# Mutating a nanobody against an acidic face of a DUF3630 protein

The nanobody covered an acidic surface formed by a helix, a loop and a strand of its target, a DUF3630 family protein from Gammaproteobacteria. All structures and effects on binding were computational predictions, not measurements.

Target sequence: MTRSVTGRLKEDPKVIVERLVRLADKHDVEFEGDSEKGYAKGKGFHVEYLVVGESCTLTVTKKPLLIPWSLVESQLEKLFND

Starting nanobody: EVQLQASGGGLVQAGGSLRLSCAASGSSFRVKSMAWYRQSPGKERELVAKSRGDIREIADSVKGRFTISNDAAKNTVDLQMNSLKPEDTAVYYCNAFVRRENGNSVRARNVWGQGTQVTVSS

A model of the two together, with the target as the first chain:
């Protein structure tokens, strides 16, 4: 199952991507990408991102079974709001 | 490519000491963390100690006996193991979480050493 969240924020979409990179670094989650696209994986998650203009789409392609999608979506939406 | 080279394992009697050392080498990389894990036959690999910036994590089973230290300029991490017990017998693996930047791209990956046997006899 795959779920996506797309955000348009008052801030530069690159700020959202930088927050994702910092979270991956903090938790030692594997990461590959640049300021426009990439992915992270670890701790049972696979997450991809794509920046187009002022929009950033975060897509979760894998999550741990016991973590509900509502929690995953809530955490993804927080990356758009600081 | 980043490679880890570890040394210092071997056979020691209970109550003795060993010092493990691990160095990361390669080009165009930064080490974000370095750690020592261990694995006994039939058990899952477990964290022994980890160094990330100024933060040190030590497994409860070895607190007071093992000390982790690092040299960021040399990308090395050492594990001083004192008061060794037969239960500490395992293959010890060095691990590093390494960040590389290539042009506009960032890549962060775990790198593992091949492991070194530590055997503590009673």
């Amino acid at each position: 199952m795959t779920r996506s969240v797309t955000g348009r924020l008052k801030e530069d979409p690159k700020v959202i991507v930088e927050r994702l990179v910092r979270l991956a670094d903090k938790h030692d989650v594997e990461f590959e990408g640049d300021s426009e696209k990439g992915y992270a994986k670890g701790k049972g998650f696979h997450v991809e991102y794509l920046v187009v203009g002022e929009s950033c789409t975060l897509t979760v392609t894998k999550k741990p079974l016991l973590i509900p999608w509502s929690l995953v979506e809530s955490q993804l939406e927080k990356l758009f709001n600081d | 490519e980043v490679q880890l080279q570890a040394s210092g394992g071997g056979l020691v009697q209970a109550g003795g000491s060993l010092r493990l050392s691990c160095a990361a080498s390669g080009s165009s990389f930064r080490v974000k963390s370095m750690a020592w894990y261990r694995q006994s036959p039939g058990k899952e690999r477990e964290l022994v100690a980890k160094s990330r910036g100024d933060i040190r994590e030590i497994a409860d089973s070895v607190k007071g006996r093992f000390t982790i230290s690092n040299d960021a300029a040399k990308n090395t991490v050492d594990l001083q193991m004192n008061s060794l017990k037969p239960e500490d017998t395992a293959v010890y693996y060095c691990n590093a979480f390494v960040r590389r930047e290539n042009g506009n791209s960032v890549r962060a990956r775990n790198v593992w050493g091949q492991g070194t046997q530590v055997t503590v006899s009673s």

Numbering is sequential along each chain and follows no antibody scheme. Initially, the binder's CDR3 loop formed backbone hydrogen bonds with target Phe31 and Gly33, while its basic residues paired with nearby carboxylates. Each variant was made from, and compared with, the incumbent, the best design so far.

## 1. Position 104

For the asparagine 104 to tyrosine variant, predicted affinity declined. This CDR3 asparagine had only grazed target Gly33 and Asp34. The variant could not be placed reliably, and those marginal contacts did not explain why.

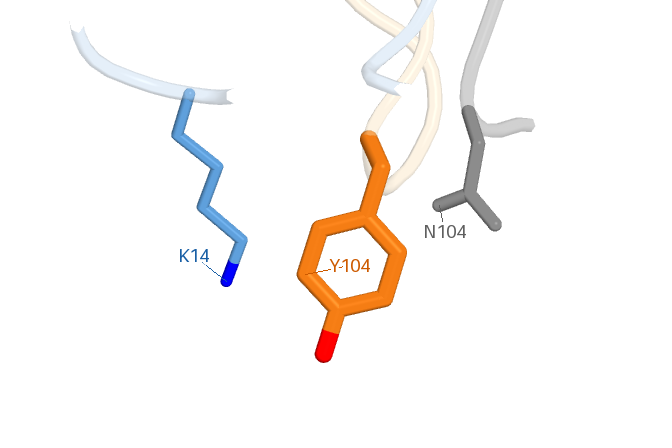
Asparagine 104 to tyrosine is shown with target Lys14, with the old side chain gray, the new one orange and the target blue. In every panel, a dashed line is a polar contact in that particular model; some don't hold up in repeat predictions, and the text doesn't count them.

## 2. Positions 106 and 107

Mutating valine 106 to phenylalanine and arginine 107 to tyrosine reduced predicted binding. In CDR3, Val106 had rested against target Phe31 and bonded to the Gly33 backbone, while Arg107 lay against target Glu32. No dependable complex emerged, perhaps because one or both rings crowded the strand.

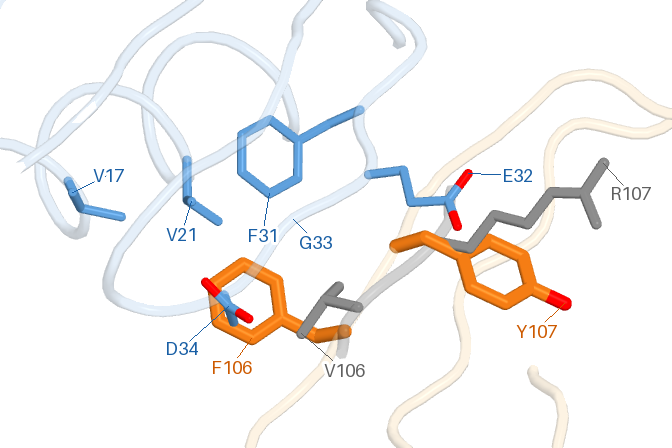
Valine 106 to phenylalanine and arginine 107 to tyrosine appear with target Val17, Val21 and Phe31 through Asp34.

## 3. Position 105

Introduced into the incumbent, serine 105 to threonine produced no net change in computed binding. Both residues skimmed target Gly33 and Asp34, and threonine also brushed Glu32. The extra methyl apparently offered little at this edge of CDR3 and was not kept.

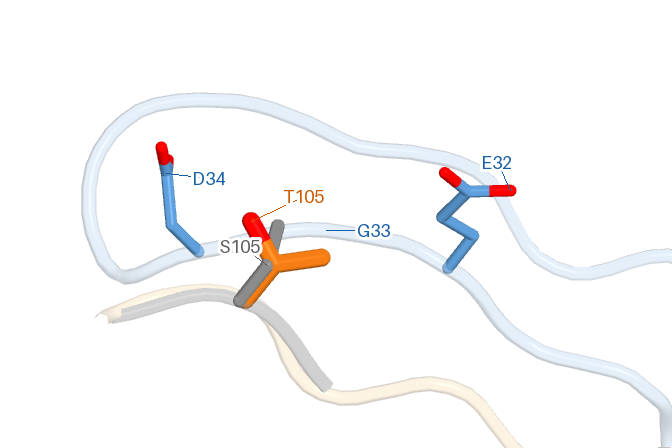
Serine 105 to threonine appears with target Glu32, Gly33 and Asp34.

## 4. Positions 97 and 110

With phenylalanine 97 to tryptophan and asparagine 110 to tyrosine, the modelled interaction suffered. In CDR3, Phe97 had covered target Asp28, Val29 and Glu30, and the Asn110 backbone had hydrogen-bonded to target Glu30. The variant's placement was uncertain, and either enlargement could have been responsible.

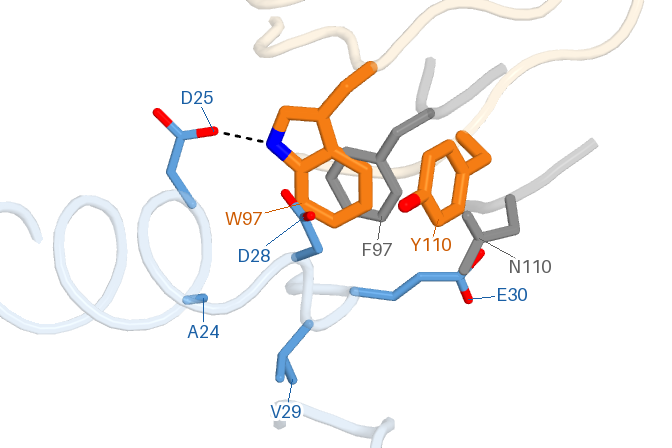
Phenylalanine 97 to tryptophan and asparagine 110 to tyrosine appear with target Ala24, Asp25 and Asp28 through Glu30.

## 5. Positions 99 and 104

With arginine 99 to tyrosine and asparagine 104 to tyrosine, engagement was predicted to fade. Tyrosine could not reproduce the salt bridge from CDR3 Arg99 to target Asp25, and no reliable arrangement was found. However, Tyr104 had been unfavorable alone, so the cost of losing that bridge remained unknown.

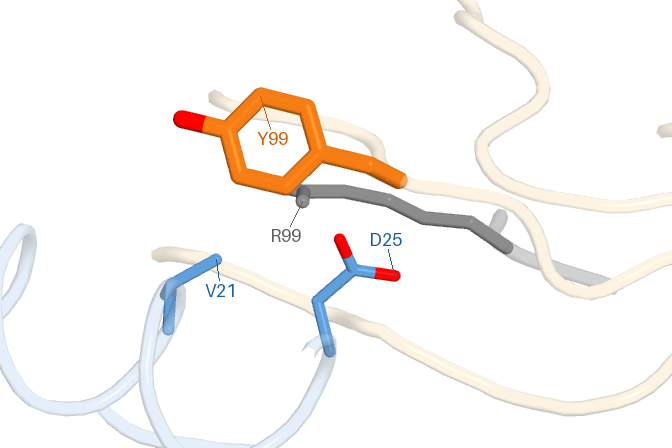
Arginine 99 to tyrosine appears with target Val21 and Asp25.

## 6. Position 109

Judged against the incumbent, the arginine 109 to phenylalanine variant's predicted hold was neither firmer nor looser. This CDR3 arginine had formed salt bridges with target Glu30 and Glu32 and hydrogen bonds with Tyr39 and the Phe31 backbone. Phenylalanine preserved only the packing against Glu30 and was not adopted.

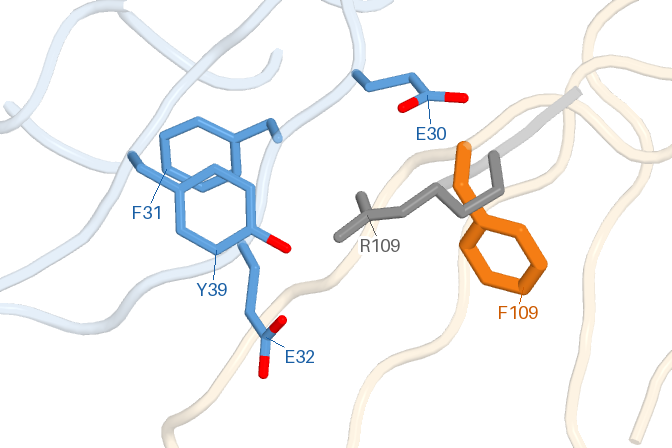
Arginine 109 to phenylalanine appears with target Glu30, Phe31, Glu32 and Tyr39.

## 7. Position 109

For the arginine 109 to histidine variant, computed affinity held steady. Histidine likewise retained only the contact with target Glu30 and was not kept. Arginine's polar network therefore seemed dispensable, possibly because such bonds scarcely repay the cost of displacing water.

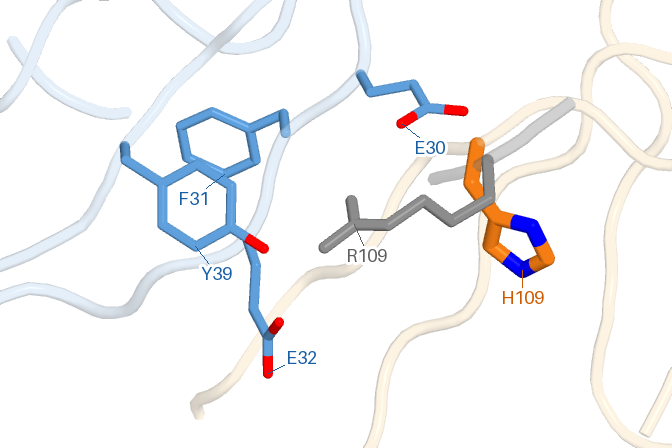
Arginine 109 to histidine appears with target Glu30, Phe31, Glu32 and Tyr39.

## 8. Positions 33 and 106

In this binder, serine 33 to valine with valine 106 to glutamate reduced predicted binding. Ser33, in CDR1, had lightly touched target Asp28, whereas Val106 had leaned on target Phe31. The variant had no well-defined position. A carboxylate plausibly suited neither that ring nor the acidic surroundings, although the mutations were not separated.

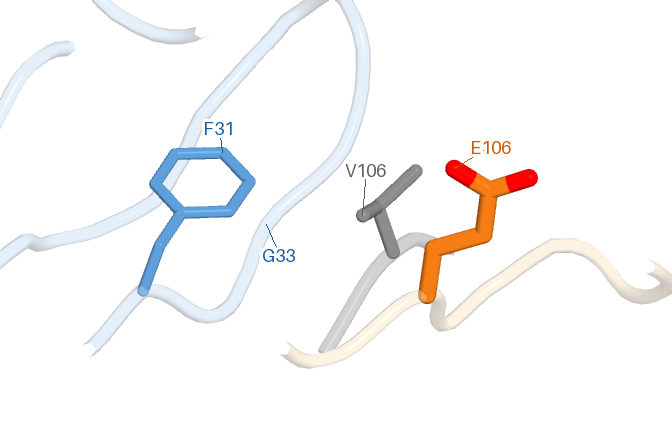
Valine 106 to glutamate is laid onto the earlier design's pose, with target Phe31 and Gly33.

## 9. Positions 97 and 99

Introducing phenylalanine 97 to aspartate and arginine 99 to isoleucine produced a loss in computed binding. The pair removed the ring lying over target Asp28 through Glu30 and the charge paired with Asp25, leaving no trustworthy complex. Repulsion from these acidic residues may have contributed.

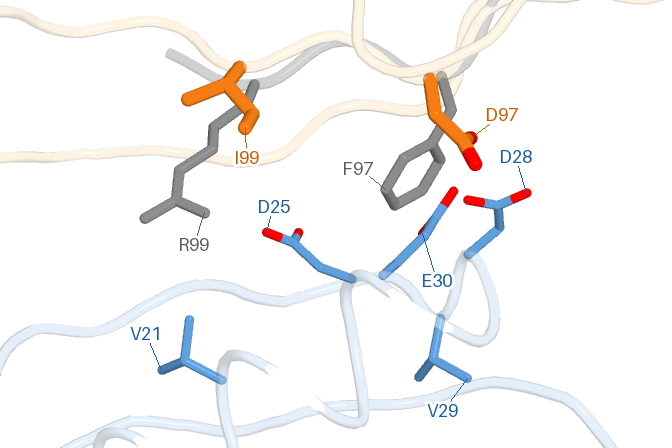
Phenylalanine 97 to aspartate and arginine 99 to isoleucine are laid onto the earlier pose, with target Val21, Asp25 and Asp28 through Glu30.

## 10. Position 97

The modelled interaction between the target and the phenylalanine 97 to isoleucine variant suffered. Without the ring across target Asp28, Val29 and Glu30, the binder could not be positioned with confidence. Hydrophobicity alone appeared insufficient.

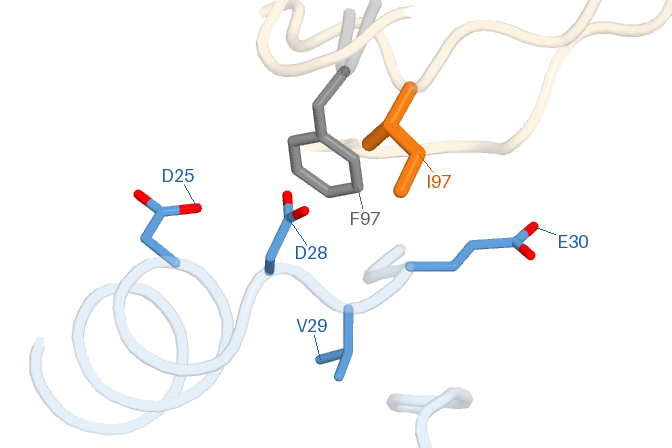
Phenylalanine 97 to isoleucine appears with target Asp25, Asp28, Val29 and Glu30.

## 11. Position 97

The phenylalanine 97 to valine variant's engagement was expected to fade. Its placement was again unresolved. Short and branched, valine probably could not span target Asp28 through Glu30 as the flat ring had.

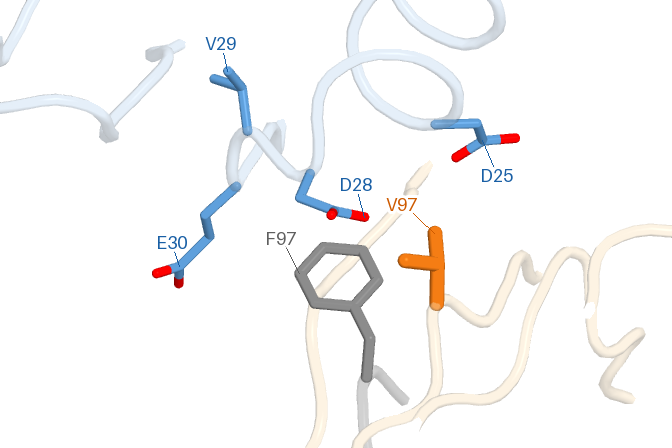
Phenylalanine 97 to valine appears with target Asp25, Asp28, Val29 and Glu30.

## 12. Position 97

The phenylalanine 97 to lysine variant's predicted hold was looser than the incumbent's. Lysine could in principle have paired with target Asp28 or Glu30, yet no convincing complex resulted. The position seemed to favor phenylalanine's shape over complementary charge.

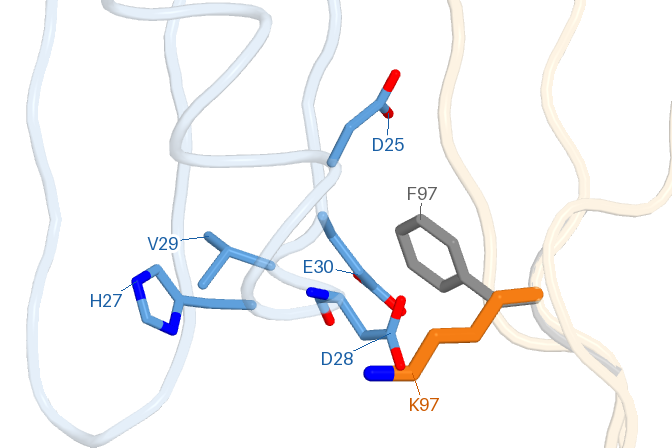
Phenylalanine 97 to lysine is laid onto the earlier pose, with target Asp25 and His27 through Glu30.

## 13. Position 108

For the alanine 108 to asparagine variant, predicted affinity declined. Ala108, in CDR3, had shared a backbone hydrogen bond with target Phe31. The variant's binding geometry was uncertain, but a polar amide may have been costly to bury there. The starting design remained the incumbent.

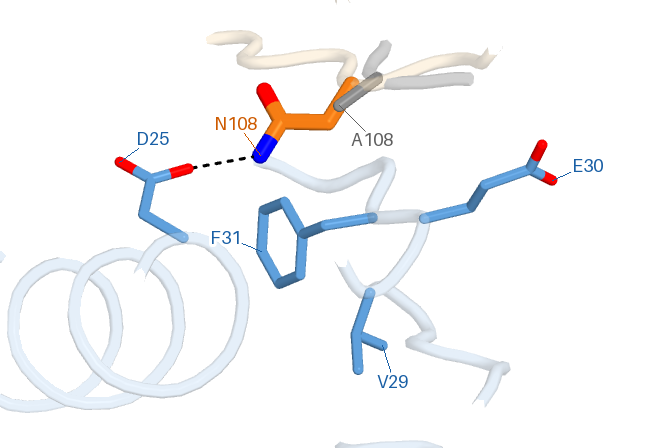
Alanine 108 to asparagine appears with target Asp25, Val29, Glu30 and Phe31.

## 14. Positions 32 and 110

In this binder, lysine 32 to threonine with asparagine 110 to histidine boosted predicted binding, and both were carried forward. In CDR1, Thr32 only brushed target Asp25, where lysine had formed a salt bridge. His110 lay against target Asp28, replacing asparagine's backbone bond to target Glu30.

The nanobody also shifted. Its Ser33 gained a hydrogen bond to target Asp25, and its Lys50 bonded to that residue's backbone and carboxylate, while its Phe97 lost its packing against target Asp28 through Glu30. Neither mutation could be credited alone.

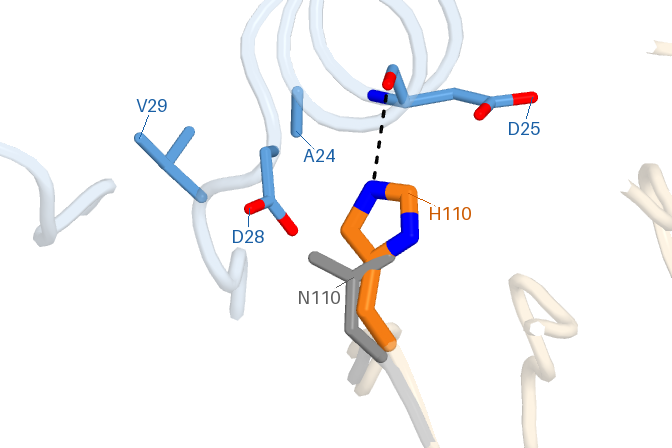
Asparagine 110 to histidine appears with target Ala24, Asp25, Asp28 and Val29, with the old binder laid onto the new pose.

## 15. Position 108

Introduced into the new incumbent, alanine 108 to leucine produced a large gain in predicted binding and was retained. Leucine kept the backbone bond to target Phe31 and nestled against Val21, Ala24, Asp25 and Phe31. It probably filled a largely nonpolar space between helix and strand that alanine had left open.

Around target Asp25, binder Thr32 and Arg52 gained hydrogen bonds as binder Ser33 and Lys50 lost their links.

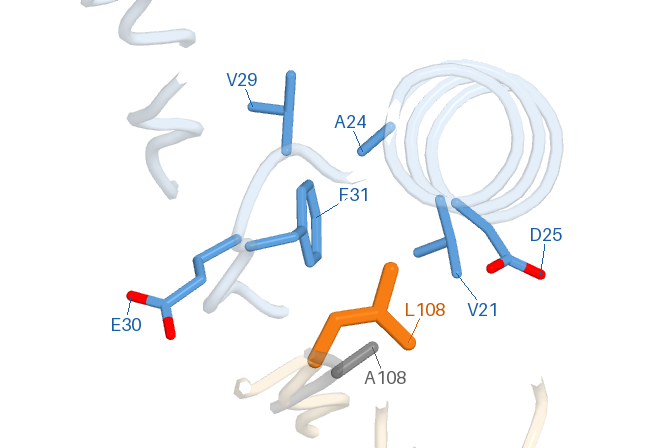
Alanine 108 to leucine appears with target Val21, Ala24, Asp25 and Val29 through Phe31.

## 16. Position 108

With leucine 108 to lysine, the modelled interaction suffered greatly. Lysine kept the backbone bond and gained a salt bridge with target Asp25, but lost contact with Ala24. Binder Thr32 lost its hydrogen bond to Asp25, and CDR2 Arg52 its salt bridges with target Asp25 and Asp28. The new charge may have competed with existing partners while fitting the nonpolar space poorly. Leucine stayed.

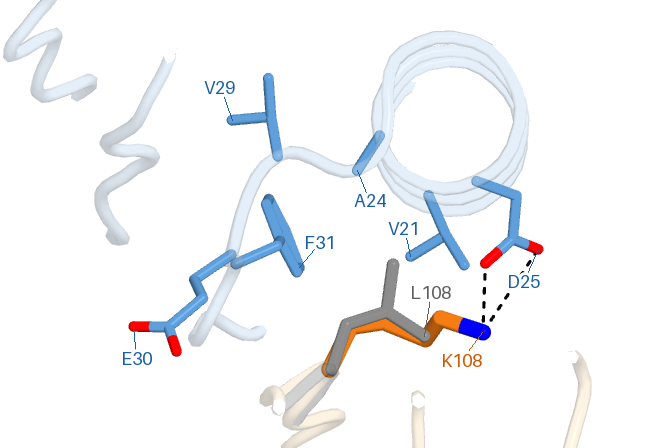
Leucine 108 to lysine appears with target Val21, Ala24, Asp25 and Val29 through Phe31.

## 17. Position 106

The valine 106 to glycine variant's engagement was predicted to fade sharply. The backbone bond to target Gly33 survived, but the contact valine now made with target Val21 disappeared. Binder Arg107 lost its salt bridge to target Glu32, Leu108 its packing against target Phe31, and His110 its bond to the target Asp28 backbone.

New contacts from binder Arg99 and Ser105 to target Val21 and Asp34, respectively, did not compensate. Glycine may have both emptied a hydrophobic site and loosened CDR3.

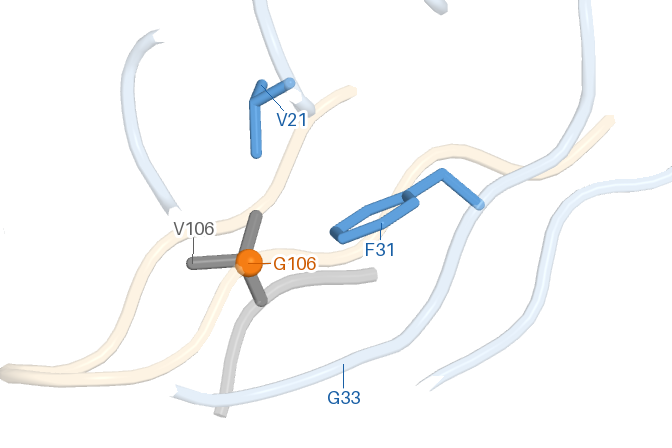
Valine 106 to glycine appears with target Val21, Phe31 and Gly33.

## 18. Positions 105 and 106

With serine 105 to isoleucine and valine 106 to isoleucine, the predicted hold was firmer than the incumbent's, and both were kept. Ile106 reached target Phe31 as well as Val21 and preserved the Gly33 backbone bond, whereas Ile105 merely skirted target Glu32 through Asp34.

The gain came although binder Glu101 approached the like-charged target Glu18 and binder Arg109 lost its packing against target Glu30. Fuller packing at 106 was a plausible cause, but no variant isolated it.

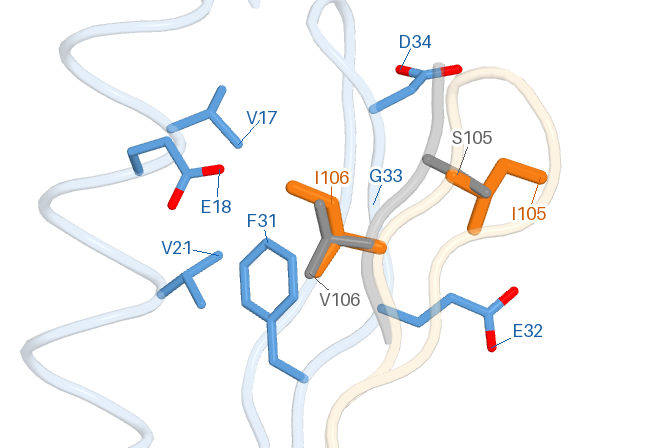
Valine 106 to isoleucine and serine 105 to isoleucine appear with target Val17, Glu18, Val21 and Phe31 through Asp34.

## The final design and the target's preferences

The best design was variant 18, carrying Thr32, Ile105, Ile106, Leu108 and His110. Its predicted binding was far better than the starting design's, and its interface was modelled with confidence.

Final nanobody: EVQLQASGGGLVQAGGSLRLSCAASGSSFRVTSMAWYRQSPGKERELVAKSRGDIREIADSVKGRFTISNDAAKNTVDLQMNSLKPEDTAVYYCNAFVRRENGNIIRLRHVWGQGTQVTVSS

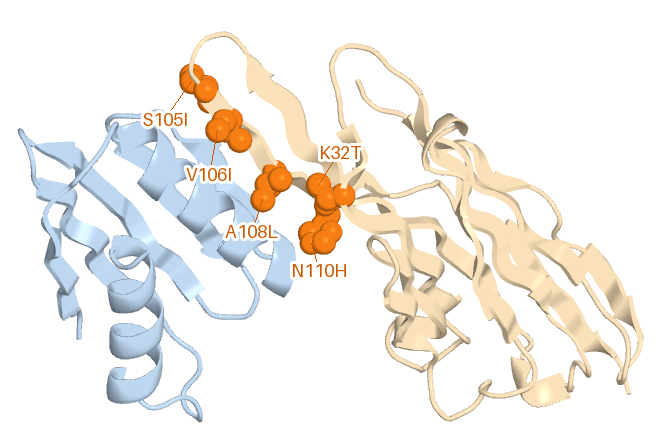
The final complex shows the target in pale blue and the binder in pale orange, with side chains that differ from the start as orange spheres.

The predictions favored a CDR3 that paired its backbone with target Phe31 and Gly33 and set aliphatic side chains against Val21 and Phe31. Leucine at 108 was the clearest single gain, and position 106 suited valine or isoleucine. No tested replacement matched binder Phe97, which in the final complex lay against target Asp25 and, once more, Asp28 through Glu30.

Around this core, the favored design met the target's acids with polar or basic residues: binder Thr32 and Arg52 at Asp25, Lys50, Arg52 and His110 at Asp28, Arg99 at Glu18, and Arg107 and Arg109 at Glu32. Positions 105 and 109 tolerated the substitutions tried.

The predictions argued against asparagine or lysine at 108, glycine at 106 and tyrosine at 104 and, from paired mutations only, against phenylalanine or glutamate at 106. Despite the target's acidity, they favored well-fitted hydrophobic side chains over positive charge at both 97 and 108.